The starting design is a 64-residue minibinder, modelled with its first strand paired against a strand of GMP synthase from a Cloacimonadota bacterium.

Target: MLTDEFDWLELLGEWLRYFAKKHVPILGICFGHQIIAHAWGGKVLDNPNGIEVGTKQIDFRKEVKNDQLLKEYYPVINAQVSHVQSVITLPEDTIVLASSKQEPYQAFRIGENIWGLQFHPEFNADIIKKLIVSKDKKYPGKIDVDRLLAEVKETPESYSILRKFGEIVTSNS

Starting design: MKAFILDDNDDDVLPQLFDDKGKLLFQVIFDLDGNVKEVYEDDDDDELDDVVKKFLKTLREVLK

Co-folded model of the target and the binder:
């Protein structure tokens, strides 16, 4: 009964805004990217371009050259991706940093230190292979499993984003 | 300066707070339906303020 009244997404939004007011660096990954956008007034719906899963090319915009977290990744990396929903409308004053063919808002920043990544820097090739198979089971007929599996590769540049975020946090203390 | 990461492992959502040395101060695990699966709080850290501690206590009461 208490869980039926509990809006965990609103709680997460309250936490995000609380830490933002304290100037705490924030990184949202995948669903976290979507929750950040929602917490600042954006809109999240099913991806109109369909399910995006697998190893995908992430194209960085020139604006990324001024971004303390992501500037080194211009112009392009590969990353592991797994999402069904997408941010359709970004909050006002959001800086778009990267896109993929199926997702125009793969990376964004709000202010100086709130980042959202729709892709998964923490995933490796083995994890995404399992997720491709899992997504096919959950959404039969929606993805070409054999093609996606054949395209999987390691993504060490994407993984390094986590270390870079840690460096920003420790160097600013 | 602390850091807040809102992570996702495809099946769960993990809000996490770290101190400036990379030590995990708290973590919550939600499933995608919003059920609380775990609440972790570092028990020897006085860096968490009362607002955060109250939120974590509320989540523990929901955890069954």
């Amino acid at each position: 009964m208490l869980t039926d009244e509990f809006d965990w997404l609103e709680l997460l939004g309250e936490w995000l805004r609380y830490f933002a007011k304290k100037h705490v660096p924030i990184l949202g990954i995948c669903f976290g990217h979507q929750i950040i956008a929602h917490a600042w007034g954006g809109k999240v719906l099913d991806n109109p371009n369909g399910i995006e899963v697998g190893t995908k090319q992430i194209d960085f915009r020139k604006e990324v050259k001024n971004d303390q977290l992501l500037k080194e990744y211009y112009p392009v990396i590969n990353a592991q991706v797994s999402h069904v929903q997408s941010v359709i409308t970004l909050p006002e004053d959001t800086i778009v940093l990267a896109s993929s063919k199926q997702e125009p808002y793969q990376a964004f920043r709000i202010g100086e230190n709130i980042w959202g990544l729709q892709f998964h820097p923490e995933f490796n090739a083995d994890i995404i292979k399992k997720l491709i198979v899992s997504k096919d089971k959950k959404y039969p007929g929606k993805i070409d499993v054999d093609r996606l599996l054949a395209e999987v590769k390691e993504t060490p540049e994407s993984y390094s984003i986590l270390r870079k975020f840690g460096e920003i946090v420790t160097s600013n203390s | 300066m602390k850091a807040f990461i809102l992570d996702d492992n495809d099946d769960d959502v993990l809000p996490q707070l770290f101190d400036d040395k990379g030590k995990l101060l708290f973590q919550v695990i939600f499933d995608l339906d919003g059920n609380v699966k775990e609440v972790y709080e570092d028990d020897d850290d006085d860096e968490l303020d009362d607002v955060v501690k109250k939120f974590l206590k509320t989540l523990r009461e929901v955890l069954k």

Binder F4 and L6 make backbone hydrogen bonds along target P25, L27 and I29. The binder's second and third strands and its helix cover a hydrophobic helical face that includes target W8, L12, W15 and F19. Every structure and effect on binding here is computed, not measured. Each mutant is compared with the working design, the best so far.

Is the D31→F mutant predicted to bind more tightly than the starting design?

Result: No, less tightly. Binder D31 sits in a loop and only grazes target W8. The mutant cannot be placed reliably, so contacts do not explain the loss.

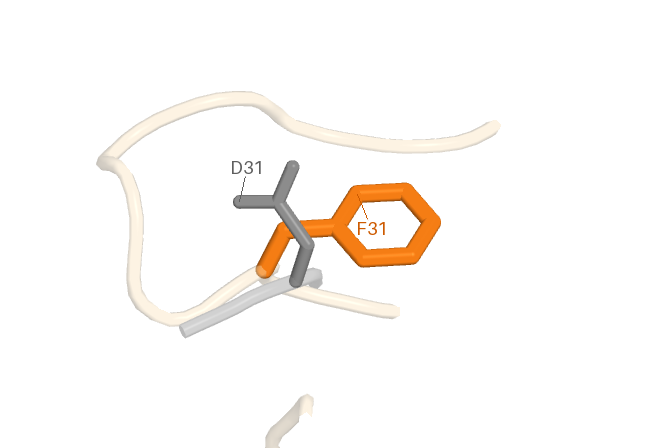
D31→F, with the old side chain gray and the new one orange; target residues, blue in other close-ups, are too distant to appear. In every panel, a dashed line is a polar contact in that particular model; the text follows the consensus of the predictions, so the two can differ.

What happens to binding when the binder carries D49→Q?

Result: Predicted binding deteriorates. The binder's loop aspartate hydrogen-bonds to target Y18, and with glutamine the pose becomes uncertain. The shorter reach or negative charge of aspartate may matter here.

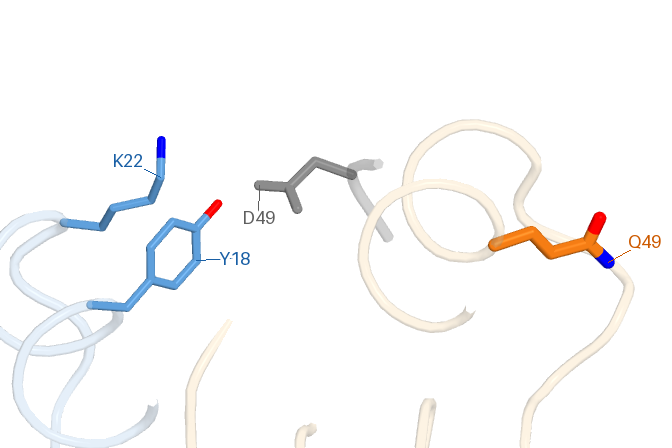
D49→Q, overlaid on the earlier pose, with target Y18 and K22.

Is the D7→H mutant worth synthesizing for tighter binding?

Result: Probably not; computed binding looks unchanged. In the binder's first strand, histidine removes a negative charge near target E122 and rests against target I29, apparently for no net benefit. D7 stays.

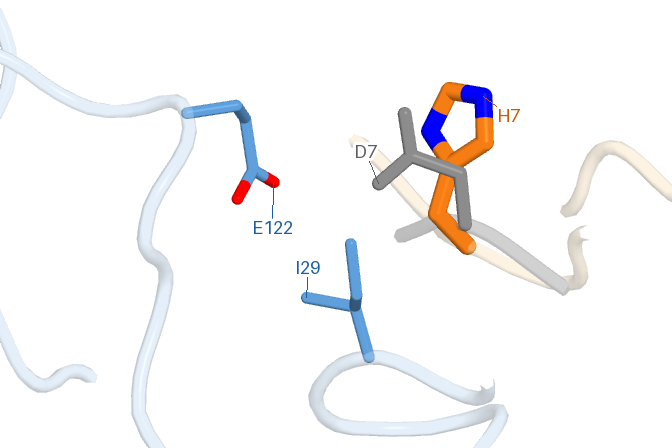
D7→H, with target I29 and E122.

True or false: with P15→V, the binder is expected to bind less well than the working design.

Result: True. In the binder's second strand, proline touches target L12 and W15, whereas valine keeps only L12. Binder D7 gains target I29, but binder L6 loses target G32, and binder D10 loses target L131 and its salt bridge to K135. The cost may therefore extend beyond the substituted site.

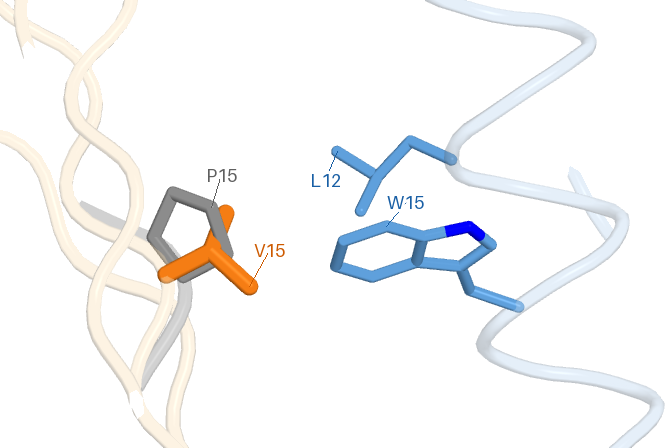
P15→V, with target L12 and W15.

Does V51→W strengthen the binder's hold on the target?

Result: No, modelled binding stays roughly where it was. Tryptophan in the binder's helix keeps valine's contact with target Y18 and adds W15, while binder D49 also settles against Y18. The extra contact brings no evident advantage, and V51 stays.

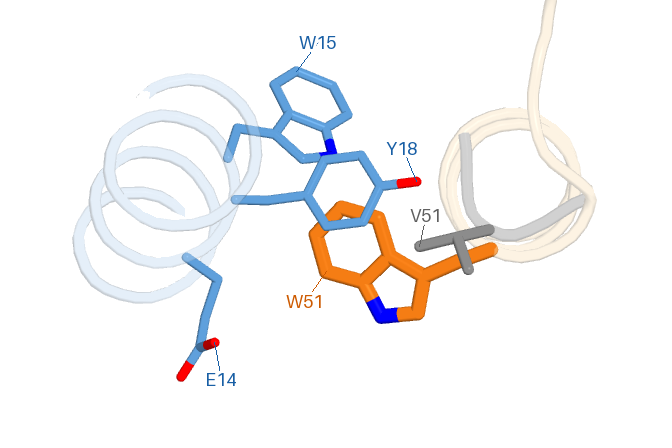
V51→W, with target E14, W15 and Y18.

Is the L6→R mutant predicted to bind more tightly than the working design?

Result: Yes, more tightly, and R6 is carried forward. Leucine lies among target L12, L16, G32 and I35; arginine gives up those contacts and the backbone hydrogen bonds, merely brushing target I29.

The pose shifts, with the first strand slipping by one residue. Binder A3 and I5 now supply the backbone pairing, and I5 occupies the hydrophobic site. Binder M1 trades target P25 and N172 for V24. Binder K2 replaces A3 against target F165 and hydrogen-bonds to the backbone of target G166. The gain plausibly comes from this rearrangement, which avoids burying arginine's charge.

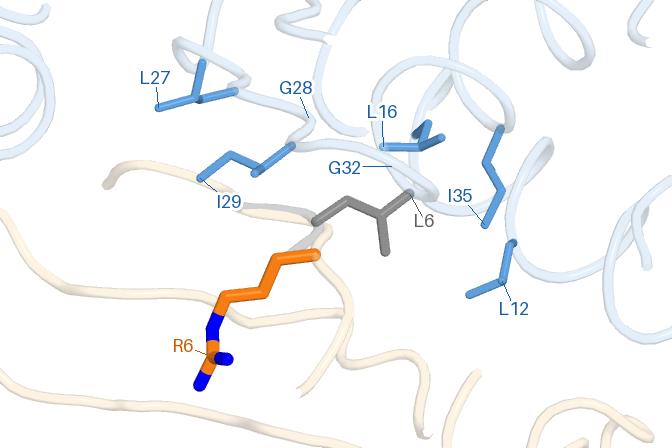
L6→R, with target L12, L16, L27, I29, G32 and I35.

How does binding respond to L32→F?

Result: It is predicted to weaken. Leucine in this binder loop skims target M1, W8 and F31, while phenylalanine lies against F31. Binder L17 gains target W15, but binder I5 loses target I36, perhaps because the larger ring disturbs how the sheet sits.

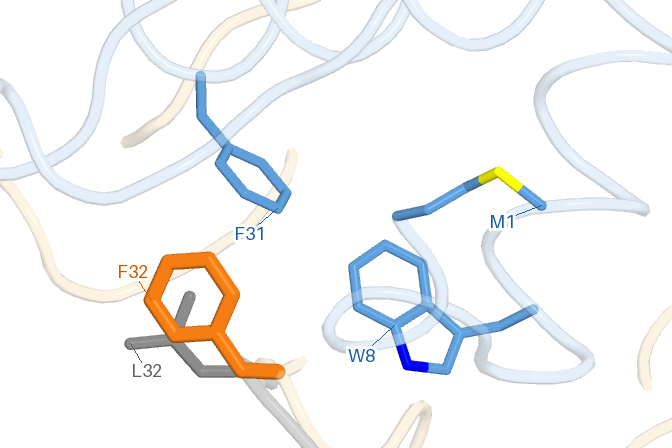
L32→F, with target M1, W8 and F31.

Is the Q16→R mutant worth making if the goal is tighter binding?

Result: No, it is predicted to bind far worse. Glutamine in the binder's second strand hardly reaches target W15, and the mutant has no dependable pose. So marginal a contact does not explain so large a loss.

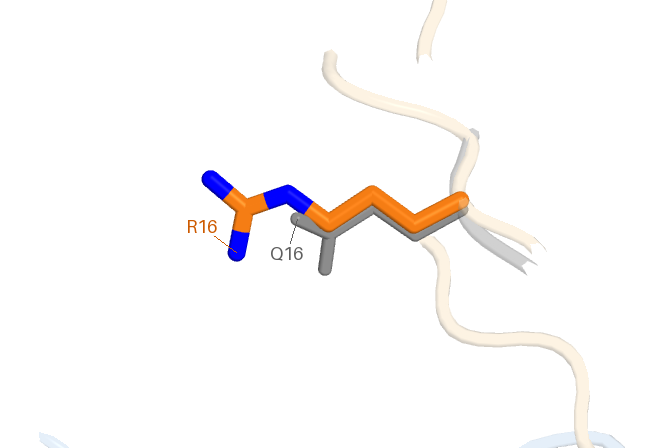
Q16→R, with no target residue near enough to show.

True or false: D10→A lowers predicted binding.

Result: True. The binder's loop aspartate hydrogen-bonds to target S82 and forms a salt bridge with target K135. Alanine can do neither, which likely outweighs new packing between binder R6 and target I29.

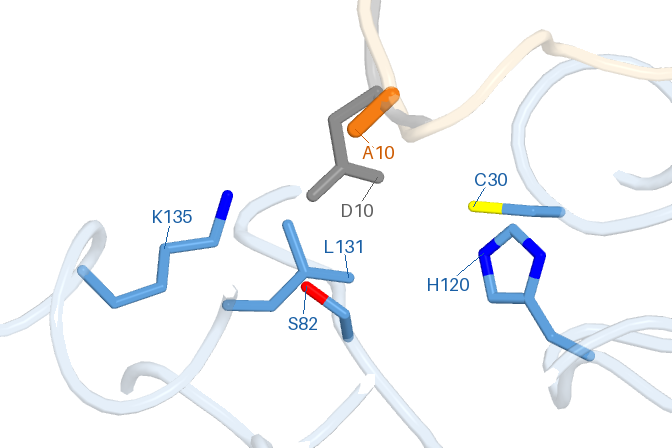
D10→A, with target C30, S82, H120, L131 and K135.

Does V13→F strengthen the binder's grip?

Result: No, computed binding gets weaker. Valine in the binder's second strand touches target W8 and F31; phenylalanine exchanges W8 for I35. Binder I5 and F30 both lose target L12, and I5 also loses target I36, suggesting that the ring crowds its neighbours.

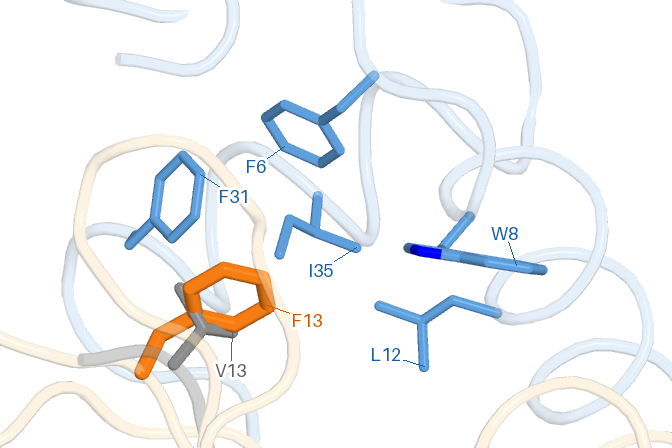
V13→F, with target W8, L12, F31 and I35.

Is the A3→L mutant expected to bind more tightly than the working design?

Result: Yes, and L3 joins R6. Leucine preserves the first strand's backbone bonds to target P25 and L27 and its contact with I26, while trading target W15 for F19. Binder F26 gains target F19, and binder V28 gains target W15. Better filling of this hydrophobic patch seems to prevail, although binder I5 loses target L12, I35 and I36, and binder D7 approaches the like-charged target E122.

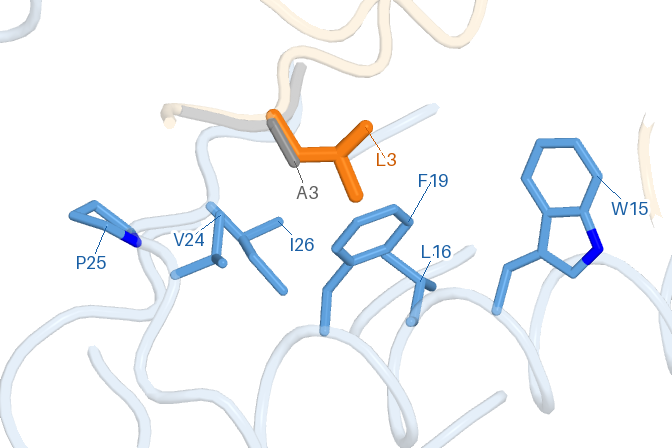
A3→L, with target W15, F19, P25 and I26.

What happens to binding with I5→L?

Result: Modelled binding deteriorates. Leucine retains the first strand's backbone pairing and contacts with target L16 and G32, even adding I35. The contacts do not explain the decline, though isoleucine's beta-branched shape may suit the strand better.

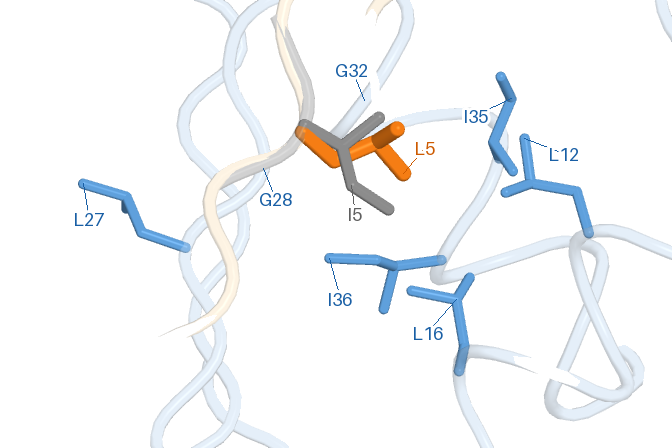
I5→L, with target L16, L27, G32 and I35.

Is the K2→R mutant worth synthesizing to improve binding?

Result: Probably not; predicted binding is about level, so K2 stays. At the start of the binder's first strand, both side chains lie against target F165 and G166. Arginine loses target P25 and I168 and moves a hydrogen bond from the backbone of I168 to that of F165, apparently an even trade.

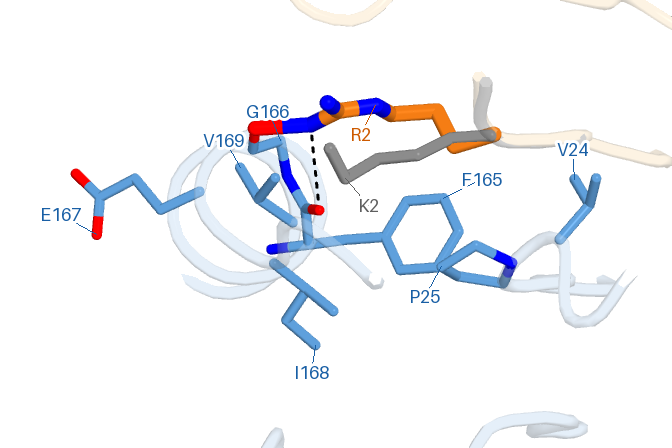
K2→R, with target P25, F165, G166 and I168.

True or false: with F55→W, predicted binding falls below that of the working design.

Result: False; it is predicted to improve, and W55 is kept. Phenylalanine in the binder's helix touches target W15, whereas tryptophan spans target E14, W15 and Y18. Binder P15, F30 and L59 also gain target W15, L12 and L11, respectively. The broader ring probably seats the binder better along this helix.

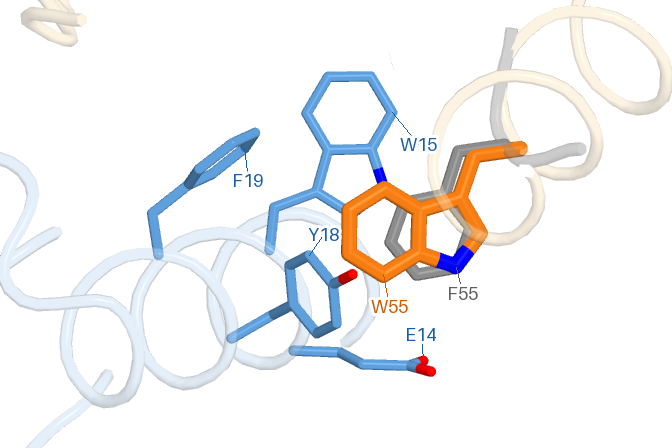
F55→W, with target E14, W15, Y18 and F19.

Does F4→L strengthen the binder's hold?

Result: Yes, computed binding strengthens, and L4 is kept. This first-strand side chain retains target L27 and switches from target F165 to I29, while binder W55 loses target E14. Leucine may fit the target's aliphatic strand surface better than a rigid ring does.

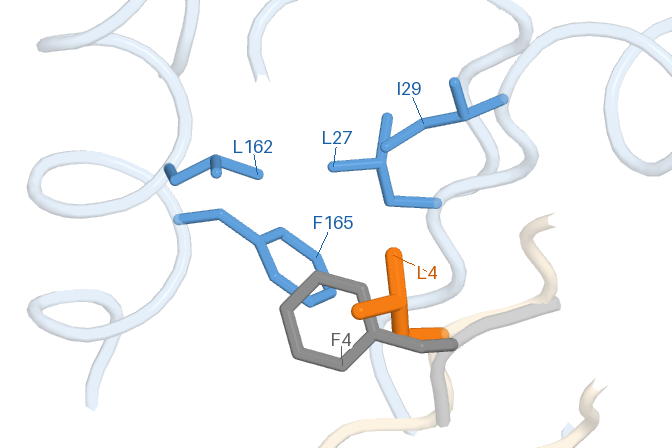
F4→L, with target L27, I29, L162 and F165.

Is the V62→A mutant predicted to bind more tightly than the working design?

Result: No, about as tightly. Neither side chain at this position in the binder's helix makes lasting contact with the target, which probably explains the indifference. V62 stays.

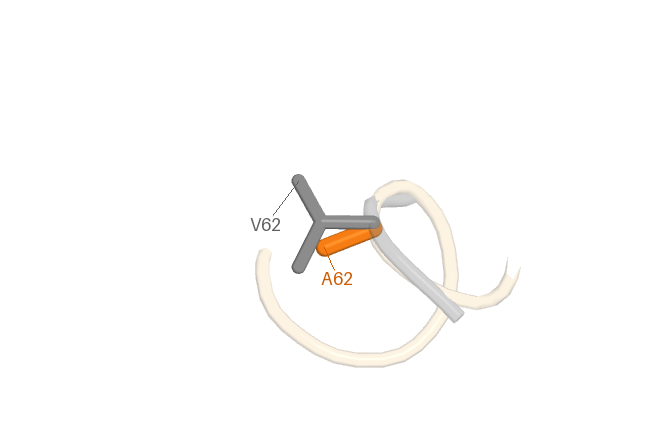
V62→A, with no target residue near enough to show.

The best design overall carries the substitutions A3→L, F4→L, L6→R and F55→W. It is predicted to bind far better than the start, with a confidently modelled interface.

Final design: MKLLIRDDNDDDVLPQLFDDKGKLLFQVIFDLDGNVKEVYEDDDDDELDDVVKKWLKTLREVLK

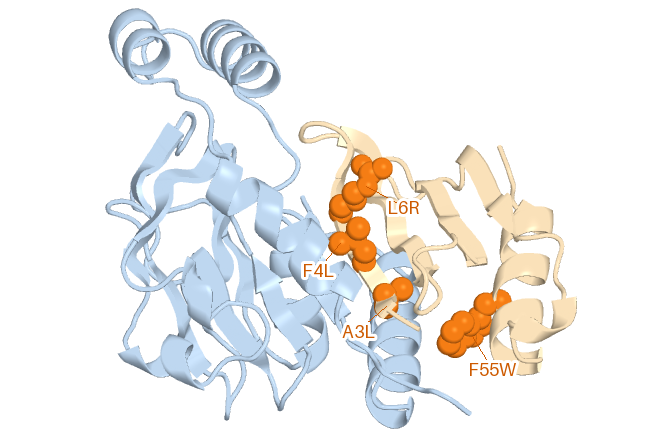
The final complex, with the target pale blue, the binder pale orange and the substituted side chains as orange spheres.

The predictions favor a binder whose first strand pairs with target P25, L27 and I29 through positions 3 and 5, with leucines at 3 and 4 and isoleucine at 5. Arginine at binder position 6 appears useful for setting that register, while position 2 accepts lysine or arginine. Against target W15, Y18 and F19, they favor tryptophan at binder position 55, with compact V13 and P15 covering the adjoining hydrophobic surface. They also favor aspartates in the binder's loops: D10 for target S82 and K135, and D49 for target Y18 and K22.

The changes to avoid, by these predictions, are removing those aspartates, placing phenylalanine at binder positions 13, 31 or 32, and introducing leucine at 5, valine at 15 or, above all, arginine at 16. Added contact alone does not ensure better predicted binding, so each side chain is best judged along with its effects on the rest of the interface.